# Helix and loop variants of a minibinder against an ATP-dependent zinc protease

The starting design was a 73-residue minibinder with three helices and a long loop between the first two. It had no reliably predicted position on its target, an ATP-dependent zinc protease from Gammaproteobacteria, of which the sequence below may represent a single domain. All structures and binding outcomes described here came from a structure prediction model, and none was measured experimentally.

Target sequence: MPEEKTLLGWREWVCLPALHIDAIKAKIDTGAKTCALHAYFIEVYQKDNQDWLRFDIHPYQDRADLSVECHAKLVERRNVTDSGGHIENRFVIETDLAVGQHRFKSQVTLTDRENMRFRMLLGRNALNGRFVVDSEQSYCLGSDPAEIYAV

Starting design: MTEYQEAILELKKARKMVLENGLKQPQGFLLVSQLVNKEHYKQLRDAYKNGDKEKAIEMIDIMIKELEEKDRQ

Here is the predicted structure of the unmutated complex.
């Protein structure tokens, strides 16, 4: 049997288990190499002689009172050019992604850009080897994240 | 524009939003968090989480003064 990649729509529900984010809506962004996550109140601190980050994620746009406090090792700082041509210095973390039945580690940049419809973008590093994208579809993995990522 | 001036602008925008809309909107503060006193930053974050509008304004004003002094140096 030929190896088949999992079909995604242009947007999907994703889980970030190591960050304790049970569900977050993600846009598939084939124009970006690395995933992006919209983060708030980012703070660098020291743990075990390494730089770590604490930050807040707001997975739902209409629930600004619902935040998830996250912690991750700082991998690096990286200059990223946004769609407007402006260079932004971003923190990069590495964390586990759950996308449908796939579980894998991926690098994720943290951005504090203006409020967007999607708090997360999946880039090519997450997609390659695992997924194909049908830009006409939405939520190919399911419309109810609780059913997709049930314990 | 210096990065101190950029951070001050970000804080002034946040101050206006707090006065007009309260503490509902999230603030990233990526540049600010790298330039200000860490304890002051923590107090601002705590004010947002606790809904303490007066404390948030106080901490924003302290941080603006801090950055203005650094920018003059």
């Amino acid at each position: 049997m030929p190896e088949e990649k999992t079909l995604l729509g242009w947007r999907e529900w994703v889980c970030l288990p190591a960050l304790h984010i049970d569900a977050i809506k993600a846009k598939i962004d084939t124009g970006a190499k690395t995933c992006a996550l919209h983060a708030y109140f980012i703070e660098v601190y020291q743990k075990d002689n390494q730089d770590w980050l604490r930050f807040d994620i707001h997975p739902y746009q209409d629930r600004a009172d619902l935040s998830v406090e996250c912690h991750a090792k700082l991998v690096e700082r990286r200059n990223v050019t946004d769609s407007g041509g402006h260079i932004e210095n971003r923190f990069v973390i590495e964390t586990d992604l759950a996308v449908g039945q796939h579980r894998f580690k991926s690098q994720v940049t943290l951005t504090d850009r203006e409020n967007m419809r999607f708090r997360m973008l999946l880039g090519r590093n997450a997609l390659n080897g695992r997924f194909v994208v049908d830009s006409e579809q939405s939520y190919c993995l399911g419309s109810d994240p609780a059913e997709i990522y049930a314990v | 524009m210096t990065e101190y001036q950029e951070a001050i602008l970000e804080l002034k925008k946040a101050r206006k939003m707090v006065l007009e809309n309260g503490l509902k909107q999230p603030q990233g503060f990526l540049l600010v968090s790298q330039l200000v006193n860490k304890e002051h930053y923590k107090q601002l974050r705590d004010a947002y989480k606790n809904g303490d509008k007066e404390k948030a304004i106080e901490m924003i004003d302290i941080m603006i003064k801090e950055l203005e002094e650094k920018d003059r140096q």

Each candidate was made from the incumbent, the best design up to that point, and compared with it. Mutations were carried forward only when a candidate became the incumbent.

## The helices and the target surface around them

Glu10→Thr, in binder helix 1, left predicted affinity about the same. The mutation removed a negative charge, but the threonine formed no persistent contact with the target.

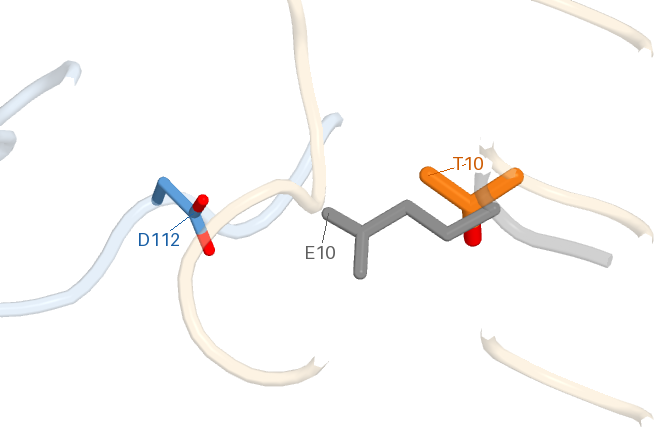
Glu10→Thr with target Asp112, showing the old side chain in gray, the new one in orange and the target residue in blue. Dashes in these pictures mark polar contacts in a single prediction; the description keeps to bonds found in a majority of the models.

With Glu54→Lys in helix 3, predicted affinity was essentially unchanged. The binder's placement was uncertain both before and after this charge reversal, so no contact could be assigned to either residue.

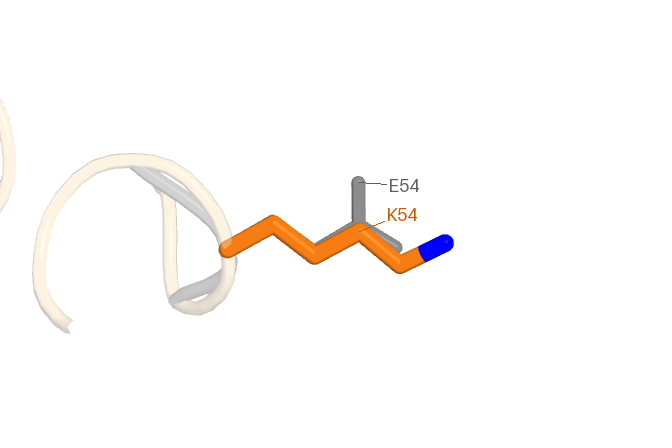
Glu54→Lys, with the old binder superimposed on the new pose and no target residue near enough to draw.

Arg45→Met in helix 2 decreased predicted affinity. Methionine retained a long side chain but could not form salt bridges. The lost charge may have mattered, although neither design was placed well enough to show this.

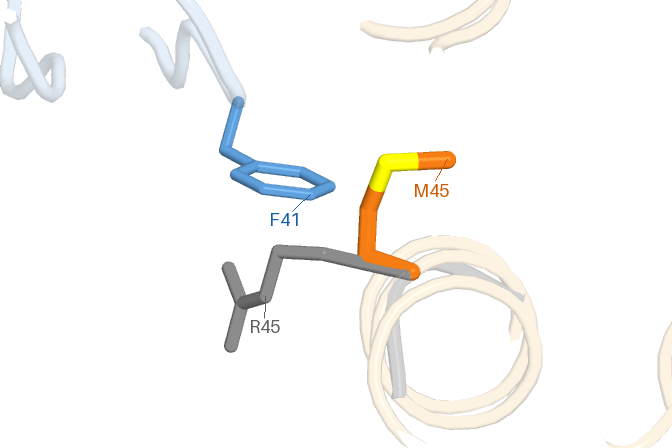
Arg45→Met with target Phe41, the old binder superimposed on the new pose.

When Tyr41→Ile and Tyr48→Gly were combined in binder helix 2, predicted affinity decreased. The docking remained unresolved. Removing two aromatic rings could have reduced the surface available for packing, and glycine tends to destabilize helices, but the two mutations were not tested separately.

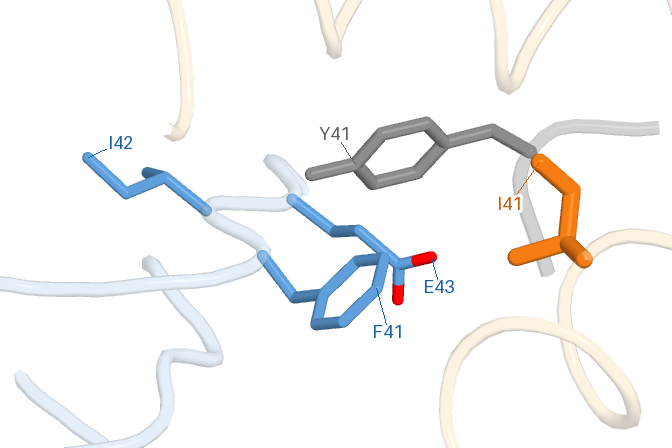
Binder Tyr41→Ile with target Phe41, Ile42 and Glu43.

Lys49→Arg, also in helix 2, made no appreciable difference to predicted affinity. The lysine had no assignable partners, whereas the arginine formed salt bridges with target Asp56 and Glu69. These complementary charges brought no evident gain, and the contacts did not explain why.

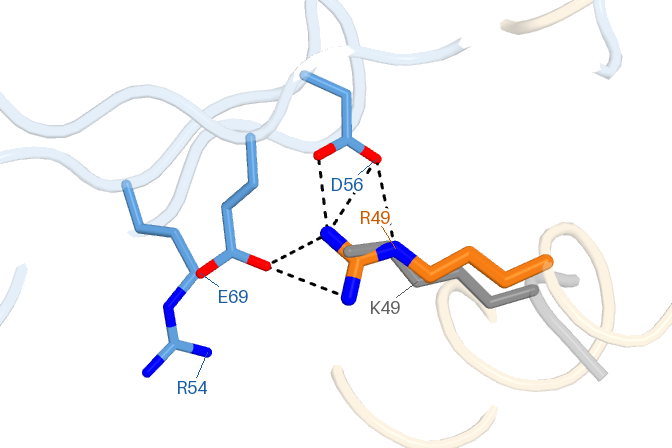
Lys49→Arg with target Arg54, Asp56 and Glu69.

After Val18→Leu in helix 1, predicted affinity stayed level. Exchanging one aliphatic side chain for a slightly larger one left the binder without a well-defined position.

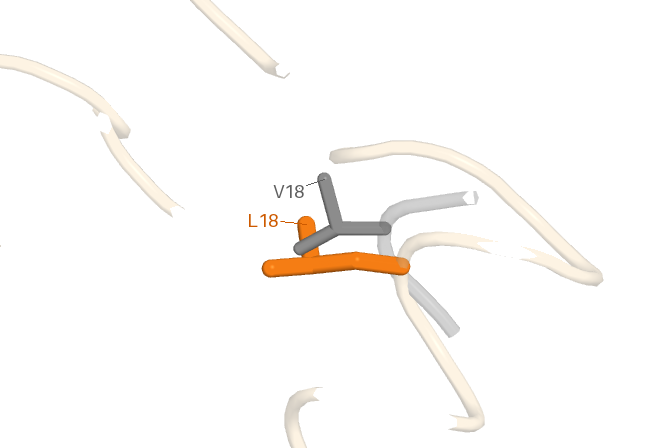
Val18→Leu, with no target residue near enough to draw.

Glu10→Asn gave about the same predicted affinity as the incumbent. Like threonine, asparagine found no lasting partner on the target, suggesting that neutralizing this helix 1 position was of little use in the starting design.

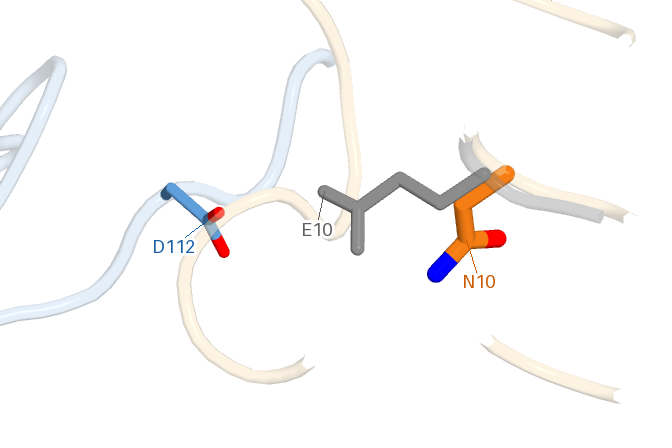
Glu10→Asn with target Asp112.

The candidate carrying Glu3→Lys showed no clear change in predicted affinity. The lysine, near the beginning of helix 1, did not consistently touch the target, which probably made its charge unimportant.

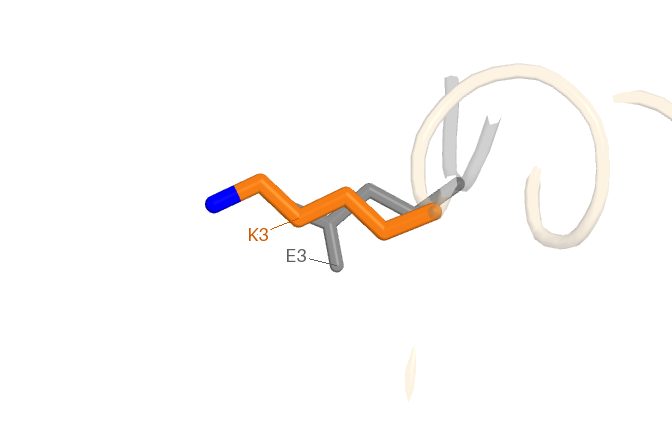
Glu3→Lys, with no target residue within drawing distance.

## The loop and the adjoining helix

Phe29→His and Ser33→Asn, made together in the binder loop, decreased predicted affinity. One made a hydrophobic ring more polar and the other enlarged a small polar side chain. Neither candidate nor incumbent docked convincingly, and either mutation could have been responsible.

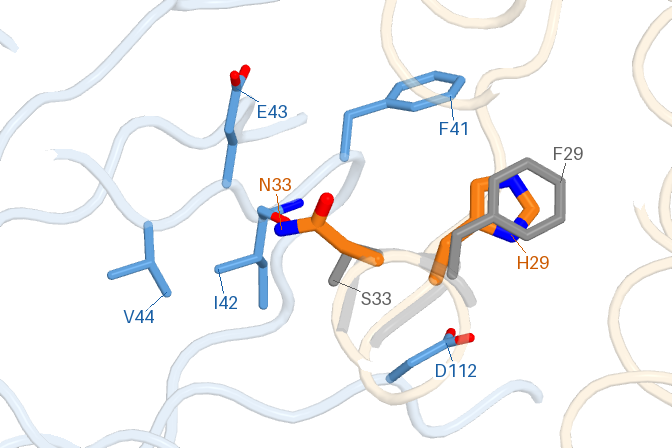
Phe29→His and Ser33→Asn with target Phe41, Ile42, Glu43, Val44 and Asp112.

Ser33→Ala alone left predicted affinity much as it was. The alanine only grazed target Ile42. The serine hydroxyl thus appeared dispensable in this background, although that did not establish whether a larger residue would fit.

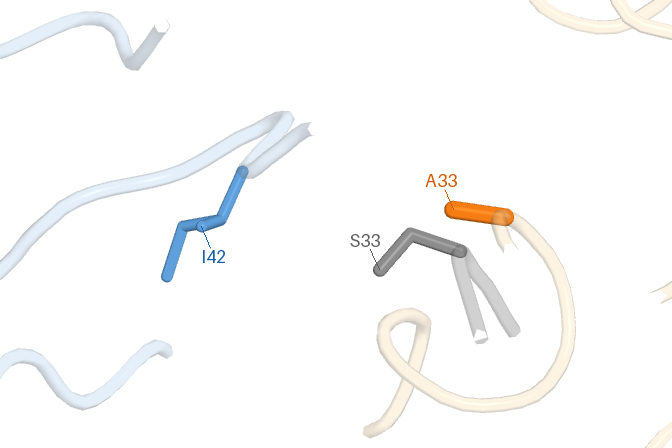
Ser33→Ala with target Ile42.

Pairing Arg45→Lys with Tyr48→Ala in helix 2 led to a decrease in predicted affinity, with no dependable pose to interpret. Lysine preserved the positive charge, so the cost may have come from losing the guanidinium group, the tyrosine ring or both.

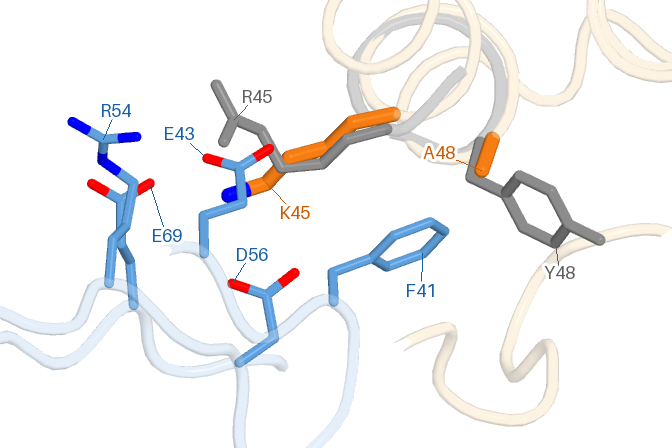
Arg45→Lys and Tyr48→Ala with target Phe41, Glu43, Arg54, Asp56 and Glu69.

For Gln34→Met in the loop together with Leu44→Ile in helix 2, predicted affinity held steady. Binder Met34 rested against target Arg77 and Phe91, while binder Ile44 made no sustained contact. The mutations may each have been neutral or may have offset one another. The starting design remained the incumbent.

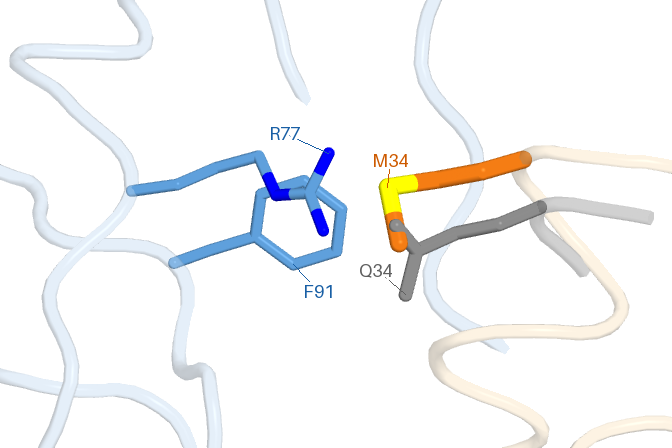
Gln34→Met with target Arg77 and Phe91.

Gln27→Pro in the loop increased predicted affinity greatly, and this candidate became the incumbent. Whereas the glutamine design had no settled placement, Pro27 packed against target Phe41 and formed a main-chain hydrogen bond with its backbone. Proline has no amide hydrogen, so its carbonyl would have been the acceptor. Its ring restricts backbone rotation and, directly after binder Pro26, may have held the loop in a shape suited to the target.

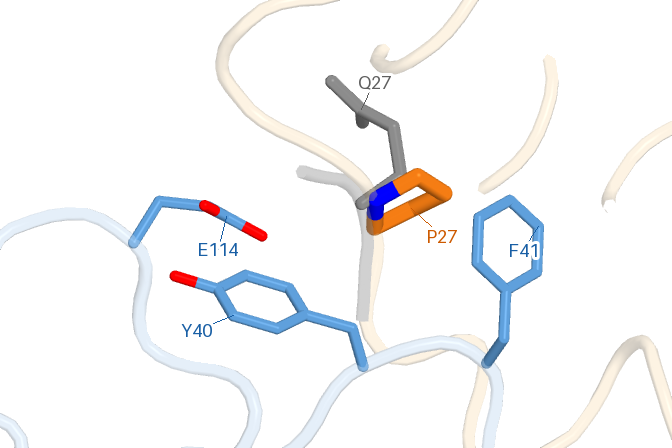
Gln27→Pro with target Tyr40, Phe41 and Glu114.

Adding Gly28→Ala in the loop and Lys42→His in helix 2 produced a large increase in predicted affinity, and both were carried forward with Pro27. Ala28 kept the glycine's backbone hydrogen bonds to target Phe41 and Ile42 and added packing against target Asp112. Binder Lys42 had lacked a stable partner, but His42 lay against target Glu43 and hydrogen-bonded to it. Binder Arg45 meanwhile exchanged its salt bridge with target Glu43 for bridges with Asp56 and Glu69.

Alanine may have stiffened the loop while filling a little space, and histidine may have favored the new arrangement of polar contacts. Their individual contributions could not be separated.

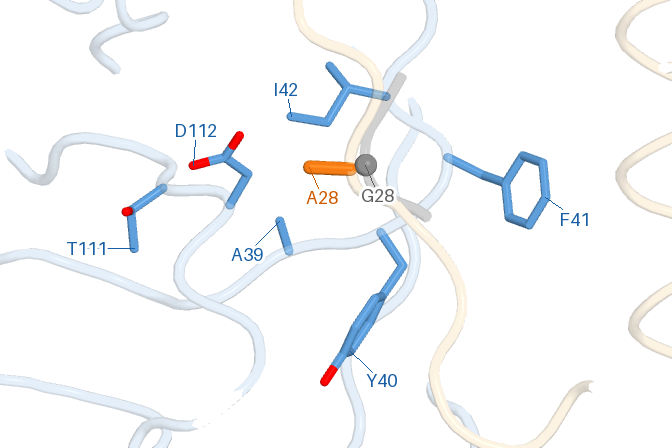
Gly28→Ala with target Ala39, Tyr40, Phe41, Ile42, Thr111 and Asp112.

## The target strands around Arg77 and Phe91

With Leu30→Phe in the binder loop, predicted affinity increased, making this candidate the incumbent. Leucine had packed against target Glu88 and Phe91. Phenylalanine kept the Phe91 contact and the backbone hydrogen bond to target Arg77, and gave up Glu88 while reaching target Ile42, Arg90, Thr111 and Asp112. The broader ring probably filled this patch more completely. A close approach between the like charges of binder Glu10 and target Asp112 also disappeared, although removing that binder charge had not helped in the starting design.

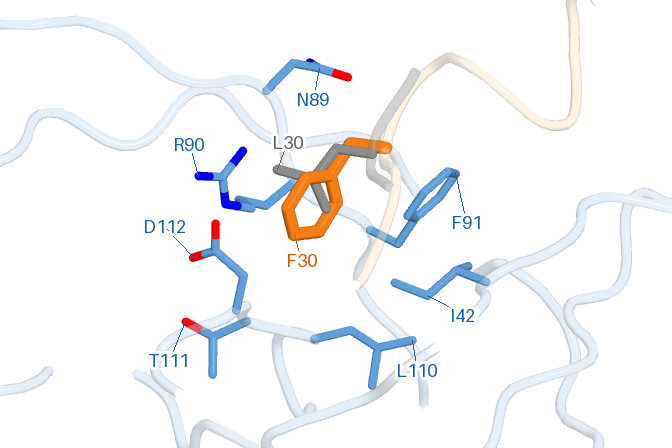
Leu30→Phe with target Ile42, Asn89, Arg90, Phe91, Leu110, Thr111 and Asp112.

Leu31→Gln, at the next loop position, left predicted affinity about level and was not retained. Leucine had only brushed target Arg77, and glutamine made similarly marginal contact with Arg77 and Asn89. Binder Phe30 gained packing against target Glu88 without evident benefit. Position 31 seemed peripheral enough to accept either side chain.

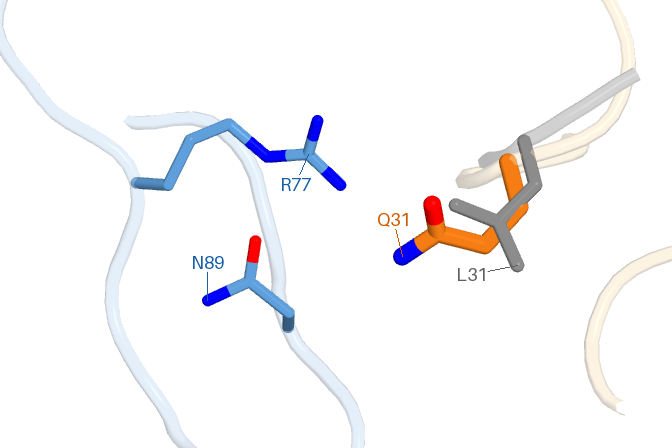
Leu31→Gln with target Arg77 and Asn89.

## The interface as a whole

The best design carried Gln27→Pro, Gly28→Ala, Leu30→Phe and Lys42→His. Its predicted affinity was far higher than that of the starting design, and its interface was modelled with confidence.

Final design: MTEYQEAILELKKARKMVLENGLKQPPAFFLVSQLVNKEHYHQLRDAYKNGDKEKAIEMIDIMIKELEEKDRQ

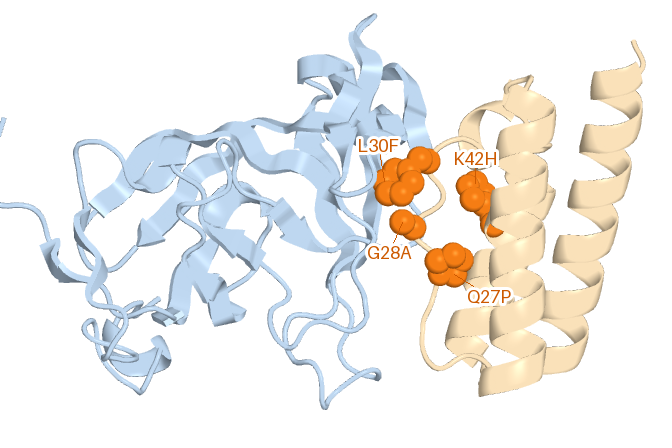
The final complex, with the target in pale blue, the binder in pale orange and side chains that differ from the start as orange spheres.

The predictions favored a binder loop that paired its backbone with target Phe41 and Ile42. Proline at binder position 27 had the strongest individual support, and an aromatic ring was preferred to leucine at position 30, beside target Phe91. A small alanine at 28 and a hydrogen-bonding histidine at 42 were favored as a pair.

Target Phe41 was the center of the modelled packing, surrounded by binder Pro26, Pro27, Phe29, Tyr41, Leu44, Arg45 and Tyr48. Polar contacts bordered this largely nonpolar cluster. Binder Ser33 and Tyr41 hydrogen-bonded to the backbone of target Ile42, binder Lys38 to that of target Val44, and binder Gln34 to target Arg77. Binder Arg45 paired with target Asp56 and Glu69 despite lying near the target's positive Arg54.

The predictions accordingly favored keeping arginine at binder position 45 and avoiding the loss of the large aromatic side chains at 29, 41 and 48, although those three were changed only in double mutants. They offered little reason to adjust charges at 3, 10 or 54, and pointed instead to a restrained loop, aromatic packing and polar partners for the target's acidic residues.